Interviewer: How does a binder grip a helical surface where acidic side chains lie beside exposed hydrophobic ones? That is the problem posed by this DUF309 domain-containing protein from Hydrogenimonas.

The target sequence is: MGEACKTFIQLIKKCEYYEAHEVLEDIWFPRRFEKDEEILIIKGFINASVAFELVKKGRMEAAKKAWNVYLKYSPLLENSTSEHLPIYKEIEKLLEQKYEQLFRS

The starting nanobody is: QVQLVESGGGLVQAGGSLRLSCTASGRTLSDFRVAWFRQAPGKEREFLATVSGRLGRTYYMDSVKGRFTISRDKGKNTVYLQMDSLKPEDTAVYYCTAYDALGGSPEYWGQGTQVTVSS

A model of the two together, with the target as the first chain:
Amino acid sequence: MGEACKTFIQLIKKCEYYEAHEVLEDIWFPRRFEKDEEILIIKGFINASVAFELVKKGRMEAAKKAWNVYLKYSPLLENSTSEHLPIYKEIEKLLEQKYEQLFRS
Amino acid sequence: QVQLVESGGGLVQAGGSLRLSCTASGRTLSDFRVAWFRQAPGKEREFLATVSGRLGRTYYMDSVKGRFTISRDKGKNTVYLQMDSLKPEDTAVYYCTAYDALGGSPEYWGQGTQVTVSS
């Protein structure tokens, strides 16, 4: 989990949003039917990255729908006891900064 | 619209090898995550391996890691599952899937190919 999240951050900073979603999807996809808190948290992060890629493709309606999935699961960070919480918080901050840059027009 | 067809199944002796193919029509698989699942009689479908679309990153379940290899041939619009050191416990119907997070569509499934490992 931790190494995938570090790679995700680097790719988001480079605006490589398609590649970023794949990195976390590697963990999420085999486990996607689990109701595990961490799996749901990274599902949110995946969908934020998908939203940013959709903005690059000019698909704004689809991008907003994907961002709403991120917003659905981001509240899980408030009460999380995960050992990865510090890096999840770093991701949350980065994604929200990118959202303001890409959706403020 | 994507249509997936699995092939390469058959009967093989324990310790033998098979290569399964998952070929797509309708759309290229180049941006799809592709995965292999199997289902033995009376059991639920089991995830085996996946390859990501753009980065080509692979992931394997521990039960097949080191024996199975997933790979992609973009020129043939095909994903392979190389299966080595086959065991009777590997007997199942094998399915491939294609998933595109950006498409908003559900994942696509093939009809499956039978693999039977004897003695």
């Amino acid at each position: 989990m931790g190494e995938a999240c570090k790679t995700f951050i680097q790719l988001i900073k480079k605006c490589e949003y398609y590649e970023a979603h794949e990195v976390l999807e590697d963990i999420w996809f085999p486990r996607r039917f689990e109701k595990d808190e961490e799996i749901l948290i990274i599902k949110g992060f995946i969908n934020a990255s998908v939203a940013f890629e959709l903005v690059k493709k000019g698909r704004m309606e689809a991008a907003k729908k994907a961002w709403n999935v991120y917003l659905k699961y981001s509240p899980l960070l408030e009460n999380s006891t995960s050992e990865h919480l510090p890096i999840y918080k770093e991701i949350e901050k980065l994604l929200e900064q990118k959202y303001e840059q890409l959706f403020r027009s | 619209q994507v249509q997936l067809v699995e092939s390469g199944g058959g009967l093989v002796q324990a310790g033998g090898s098979l290569r399964l193919s998952c070929t797509a029509s309708g759309r290229t698989l180049s941006d799809f995550r592709v995965a292999w699942f199997r289902q033995a009689p009376g059991k639920e479908r089991e995830f085996l391996a996946t390859v990501s679309g753009r980065l080509g990153r692979t992931y394997y379940m521990d039960s097949v890691k080191g024996r199975f290899t997933i790979s992609r041939d973009k020129g043939k619009n095909t994903v392979y599952l190389q299966m080595d050191s086959l065991k009777p416990e590997d007997t199942a119907v094998y399915y491939c899937t294609a998933y595109d997070a950006l498409g908003g569509s559900p994942e696509y499934w093939g009809q499956g190919t039978q693999v039977t490992v004897s003695s």

Designer: Both the structures and the changes in binding are computer predictions, not laboratory measurements. Numbering runs sequentially along each chain, without an antibody scheme. The target presents acidic Glu19, Glu22, Glu25 and Asp26, along with aromatic Tyr18, Trp28 and Phe29.

Interviewer: Every mutation is in the binder, and each candidate is compared with the running best. What about arginine 54 to serine with leucine 55 to isoleucine, in CDR2?

Designer: The pair comes out behind in the prediction. Ser54 hydrogen-bonds to the target's Glu22 but lacks arginine's salt bridge to Glu19. Ile55 loses leucine's hold on both glutamates. Either loss could be responsible.

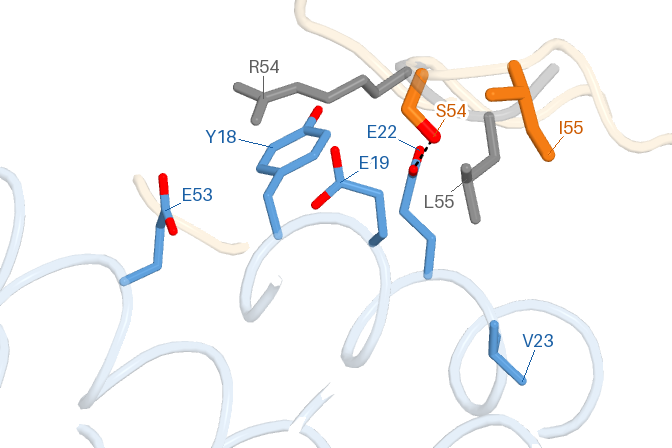
Arginine 54 to serine and leucine 55 to isoleucine near the target's Glu19 and Glu22, with old side chains gray, new ones orange and target residues blue. Only one of the repeated predictions is pictured each time, with dashes for its possible hydrogen bonds; the description keeps to bonds found in a majority of the models.

Interviewer: And arginine 33 to glutamine, in CDR1, with glycine 53 to alanine, in CDR2?

Designer: Predicted affinity falls sharply. Arg33 forms salt bridges with the target's Glu25 and Asp26, which neutral glutamine cannot, while Gly53's backbone bonds to Glu22. The model cannot place this candidate reliably, so its contacts are unknown.

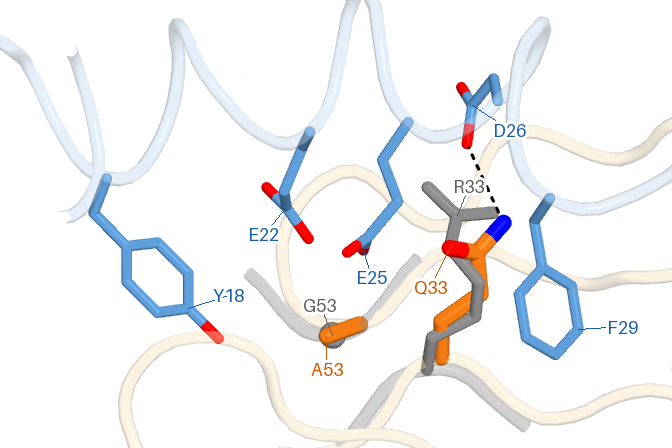
Arginine 33 to glutamine and glycine 53 to alanine, with the target's Glu22, Glu25 and Asp26.

Interviewer: What happens with aspartate 31 to serine and arginine 33 to proline?

Designer: It is far less likely to bind, by the model, and its position is uncertain. Asp31 reaches the target's Tyr18 through a backbone hydrogen bond, which serine could in principle keep. Proline removes Arg33's charge and constrains the backbone, making it the likelier cause.

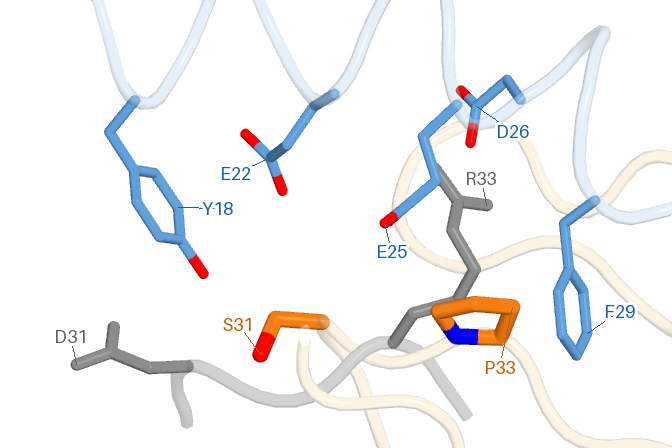
Aspartate 31 to serine and arginine 33 to proline, with the target's Tyr18, Glu25 and Asp26.

Interviewer: Take arginine 33 to lysine, glycine 53 to alanine and leucine 55 to isoleucine.

Designer: Together they are predicted to diminish binding greatly. Lys33 keeps the salt bridge to the target's Asp26, but loses the one to Glu25 and the hydrogen bond to Glu22's backbone. Ala53 and Ile55 lose their backbone bonds to Glu22, so the damage is spread out.

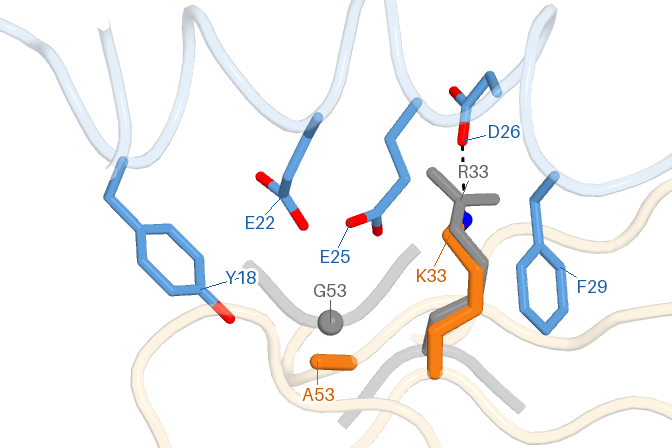
Arginine 33 to lysine and glycine 53 to alanine, with the target's Glu22, Glu25 and Asp26.

Interviewer: How about aspartate 31 to proline, serine 52 to aspartate and, in CDR3, tyrosine 99 to alanine?

Designer: They come out far behind in the prediction, with no dependable arrangement. Ser52 hydrogen-bonds to the target's Glu22, which might repel an aspartate. Alanine lacks the ring that Tyr99 lays against Glu25, Trp28 and Phe29, and proline could disturb the backbone bond to Tyr18.

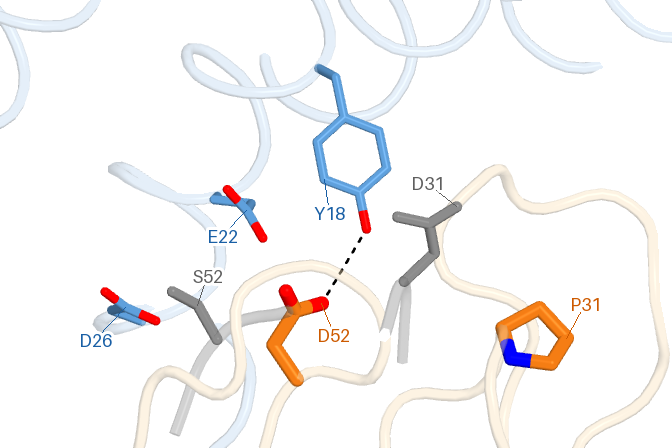
Aspartate 31 to proline and serine 52 to aspartate, with the target's Tyr18 and Glu22.

Interviewer: And tyrosine 59 to histidine, in CDR2, with proline 106 to alanine, in CDR3?

Designer: Predicted affinity rises, and this becomes the running best. The contacts don't explain it: Tyr59 rests on the target's Pro30, His59 only grazes Asp26 and Pro30, and position 106 has no lasting contact either way.

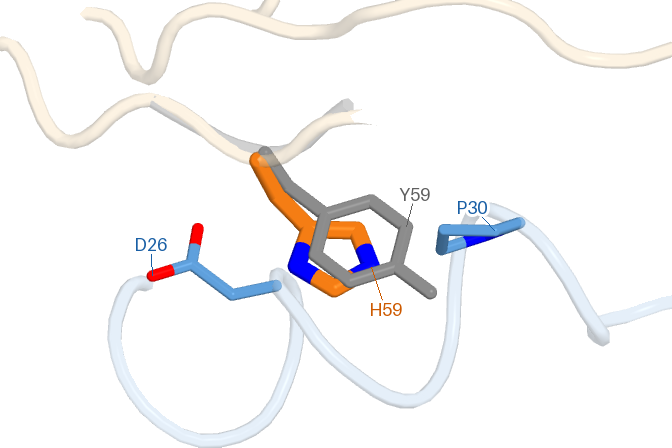
Tyrosine 59 to histidine, with the target's Asp26 and Pro30.

Interviewer: What about arginine 33 to glutamine, alanine 35 to valine and tyrosine 99 to glutamate?

Designer: The combination is predicted to be very harmful, and the model finds no convincing fit. Arg33's charge is gone, valine adds bulk where Ala35 meets the target's Phe29, and glutamate replaces a ring beside acidic Glu25. Each could contribute.

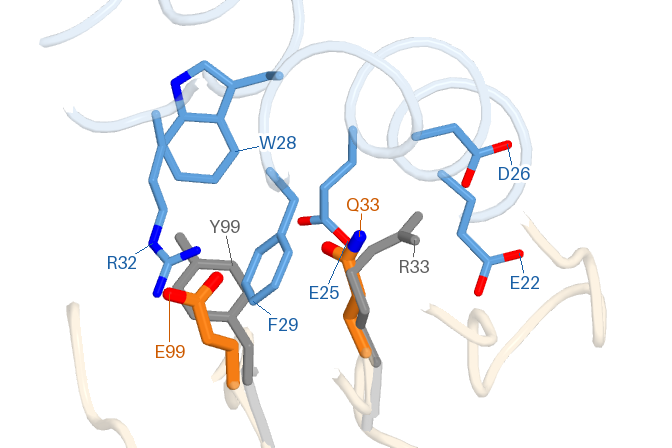
Arginine 33 to glutamine and tyrosine 99 to glutamate, laid onto the earlier design's pose near the target's Glu25, Trp28 and Phe29.

Interviewer: Consider arginine 33 to lysine, arginine 54 to histidine and glutamate 107 to isoleucine.

Designer: Predicted affinity drops steeply. Lys33 retains the salt bridges to the target's Glu25 and Asp26, though not the bond to Glu22's backbone. His54 loses the salt bridge to Glu19, and Ile107 the one to the target's Arg32, so lysine cannot be blamed alone.

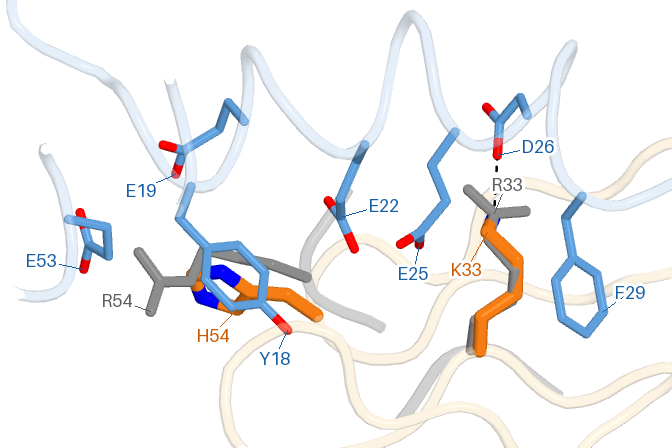
Arginine 33 to lysine and arginine 54 to histidine, with the target's Glu19, Glu22, Glu25 and Asp26.

Interviewer: And leucine 55 to arginine with histidine 59 to tyrosine?

Designer: This comes out ahead in the prediction and becomes the running best, keeping Ala106. Like leucine, Arg55 bonds to the target's Glu22 through its backbone, but it also lies against Val23 and forms a salt bridge with Asp26. A long, positive side chain plausibly suits this acidic stretch, although Tyr59's return to Pro30 may contribute.

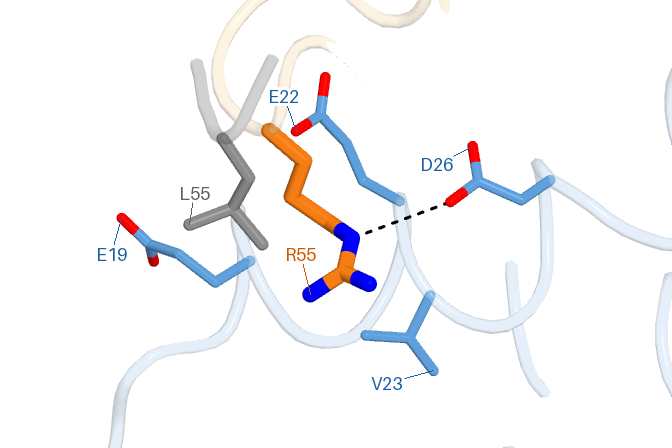
Leucine 55 to arginine, with the target's Glu22, Val23 and Asp26.

Interviewer: What follows from arginine 33 to glutamate with tyrosine 59 to leucine?

Designer: The candidate is much less likely to bind, by the model. Glu33 puts negative charge beside the target's Glu25 and Asp26, probably turning attraction into repulsion. Leu59 leaves Pro30 for Asp26, and the binder's Gly53 and Arg54 lose their backbone bonds to Glu22.

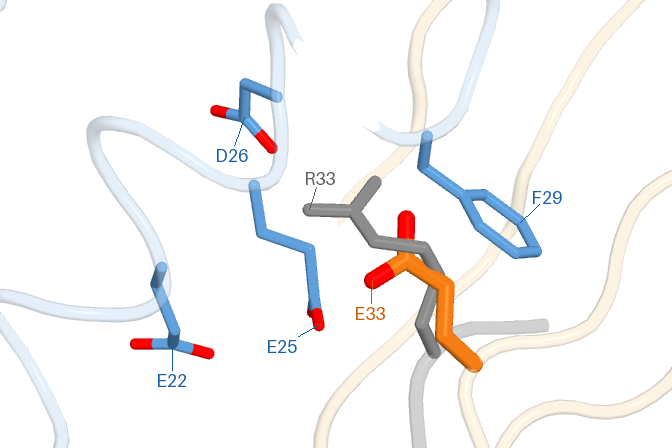
Arginine 33 to glutamate, with the target's Glu25, Asp26 and Phe29.

Interviewer: How about glycine 53 to alanine, arginine 57 to threonine and serine 105 to glycine?

Designer: They are predicted to boost binding, and all carry forward into the running best. Ala53 keeps the backbone bond to the target's Glu22 and adds packing against Tyr18. Thr57 hydrogen-bonds to Asp26, which Arg57 by now merely leans on. Arg55 trades its Asp26 salt bridge for contact with Glu19, and position 105 stays clear of the target. The credit can't be divided, but alanine evidently fits at 53 in this setting.

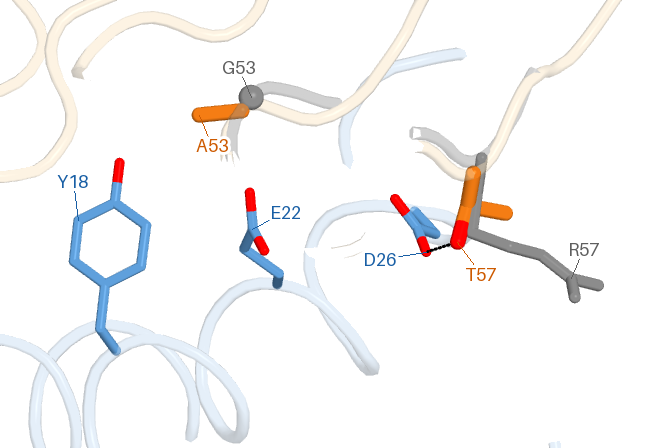
Glycine 53 to alanine and arginine 57 to threonine, with the target's Tyr18, Glu22 and Asp26.

Interviewer: And aspartate 31 to glutamate with arginine 54 to isoleucine?

Designer: They are predicted to be harmless but no help, so the running best stands. The backbone bonds to the target's Tyr18 and Glu22 survive. Ile54 packs against Glu19 instead of forming a salt bridge, and no longer sets a positive charge near the target's Lys57. Those effects may cancel.

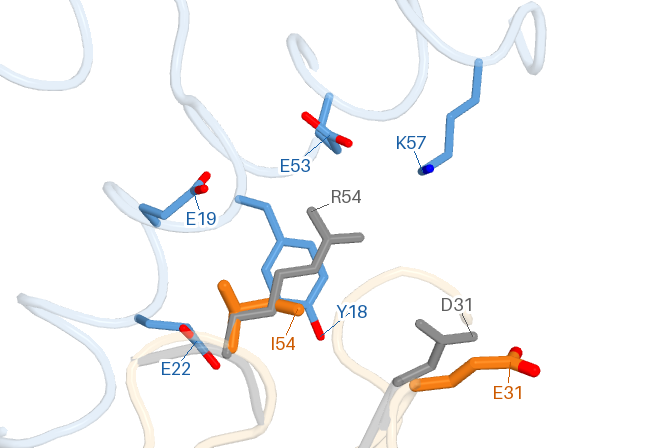
Aspartate 31 to glutamate and arginine 54 to isoleucine, with the target's Tyr18, Glu19 and Lys57.

Interviewer: What about threonine 50 to arginine with tyrosine 59 to phenylalanine?

Designer: Predicted affinity falls a long way. Arg50 gains a salt bridge to the target's Asp26 but gives up threonine's contact with Phe29. The binder's Thr57 stops packing against Asp26, and Phe59 leaves Pro30. Perhaps the large arginine crowds its neighbours.

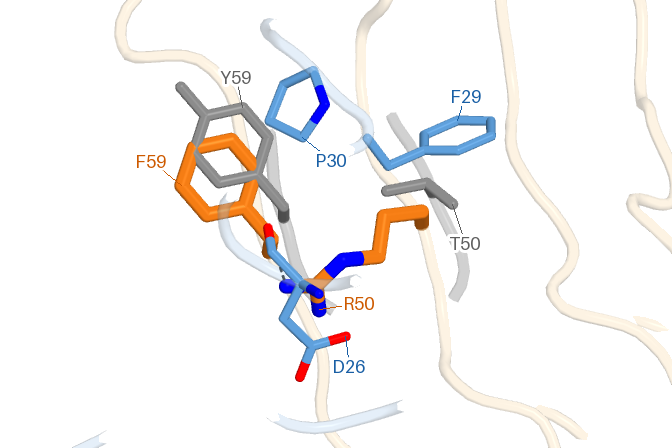
Threonine 50 to arginine and tyrosine 59 to phenylalanine, with the target's Asp26, Phe29 and Pro30.

Interviewer: In CDR3, take alanine 101 to valine with leucine 102 to aspartate.

Designer: They are predicted to diminish binding. Val101 keeps contact with the target's His21 and adds Val50. Leu102 nestles among the target's Tyr18, Val50, Glu53, Leu54 and Lys57, and aspartate surrenders most of that packing. Its new salt bridge to Lys57 apparently doesn't compensate.

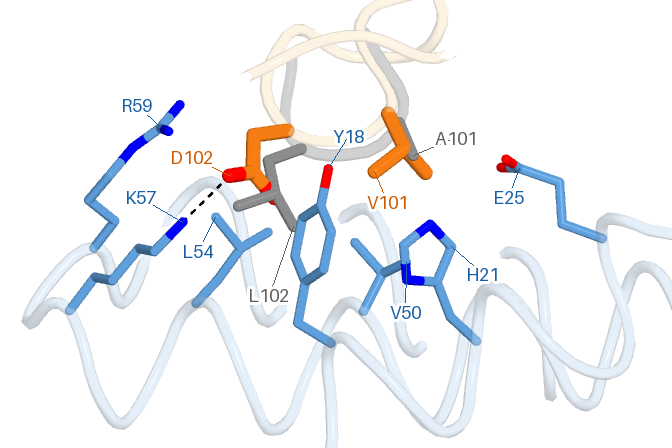
Alanine 101 to valine and leucine 102 to aspartate, with the target's His21, Val50, Leu54 and Lys57.

Interviewer: And tyrosine 59 to phenylalanine with leucine 102 to phenylalanine?

Designer: Predicted affinity is essentially unchanged, and neither is kept. Phe102 fills much the same hydrophobic patch, touching the target's His21 instead of Lys57. Phe59 stays on Pro30 here, which suggests Arg50 was the larger problem earlier.

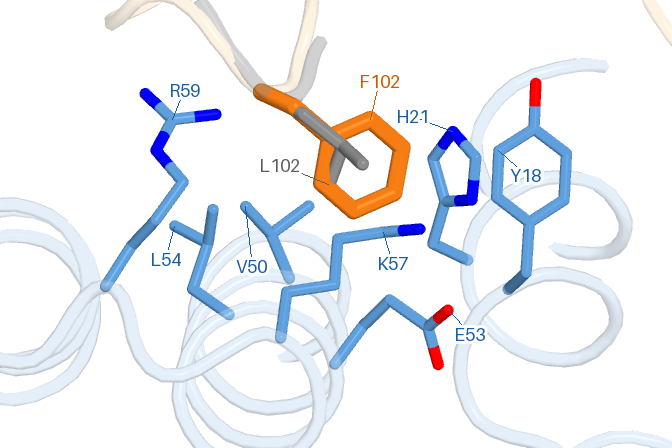
Leucine 102 to phenylalanine, with the target's Tyr18, His21, Val50 and Leu54.

Interviewer: What about threonine 50 to glycine with tyrosine 59 to tryptophan?

Designer: That comes out behind in the prediction. Glycine loses threonine's contact with the target's Phe29. Trp59 reaches Phe29 as well as Pro30, but the larger ring seems an inadequate replacement.

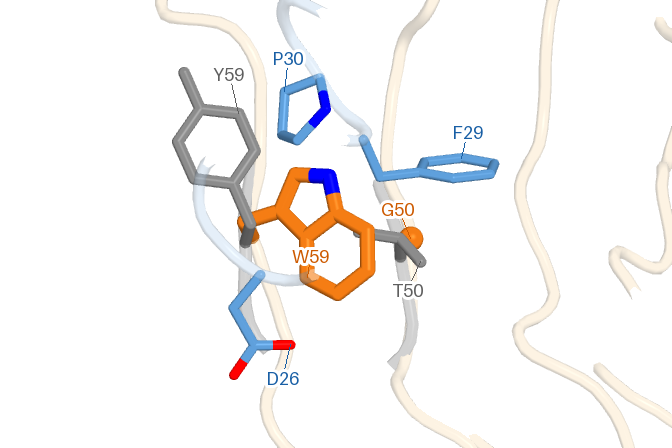
Threonine 50 to glycine and tyrosine 59 to tryptophan, with the target's Phe29 and Pro30.

Interviewer: Which design is best overall?

Designer: The one carrying glycine 53 to alanine, leucine 55 to arginine, arginine 57 to threonine, serine 105 to glycine and proline 106 to alanine. It comes out far ahead of the start in the prediction, with a confidently modelled interface.

Its sequence is: QVQLVESGGGLVQAGGSLRLSCTASGRTLSDFRVAWFRQAPGKEREFLATVSARRGTTYYMDSVKGRFTISRDKGKNTVYLQMDSLKPEDTAVYYCTAYDALGGGAEYWGQGTQVTVSS

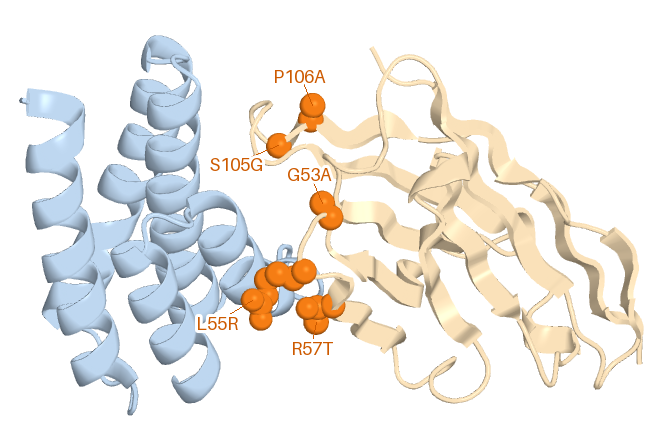
The whole final complex, target pale blue and binder pale orange, with side chains that differ from the start as orange spheres.

Interviewer: So what does this target want from a binder?

Designer: The predictions favor Arg33 facing the target's Glu25 and Asp26. Every candidate replacing it falls far behind, though none changes it alone. They favor backbone bonds from binder positions 53 to 55 to Glu22, with small Ala53, long, positive Arg55 and hydrogen-bonding Thr57. Position 54 can be arginine or isoleucine.

The target's Phe29 and Pro30 suit a close cover from the binder's Ala35, Phe47, Thr50, Tyr99 and an aromatic ring at 59, while position 102 suits leucine or phenylalanine. The predictions discourage acids facing the acidic stretch, arginine or glycine at 50, and trading hydrophobic packing for a salt bridge.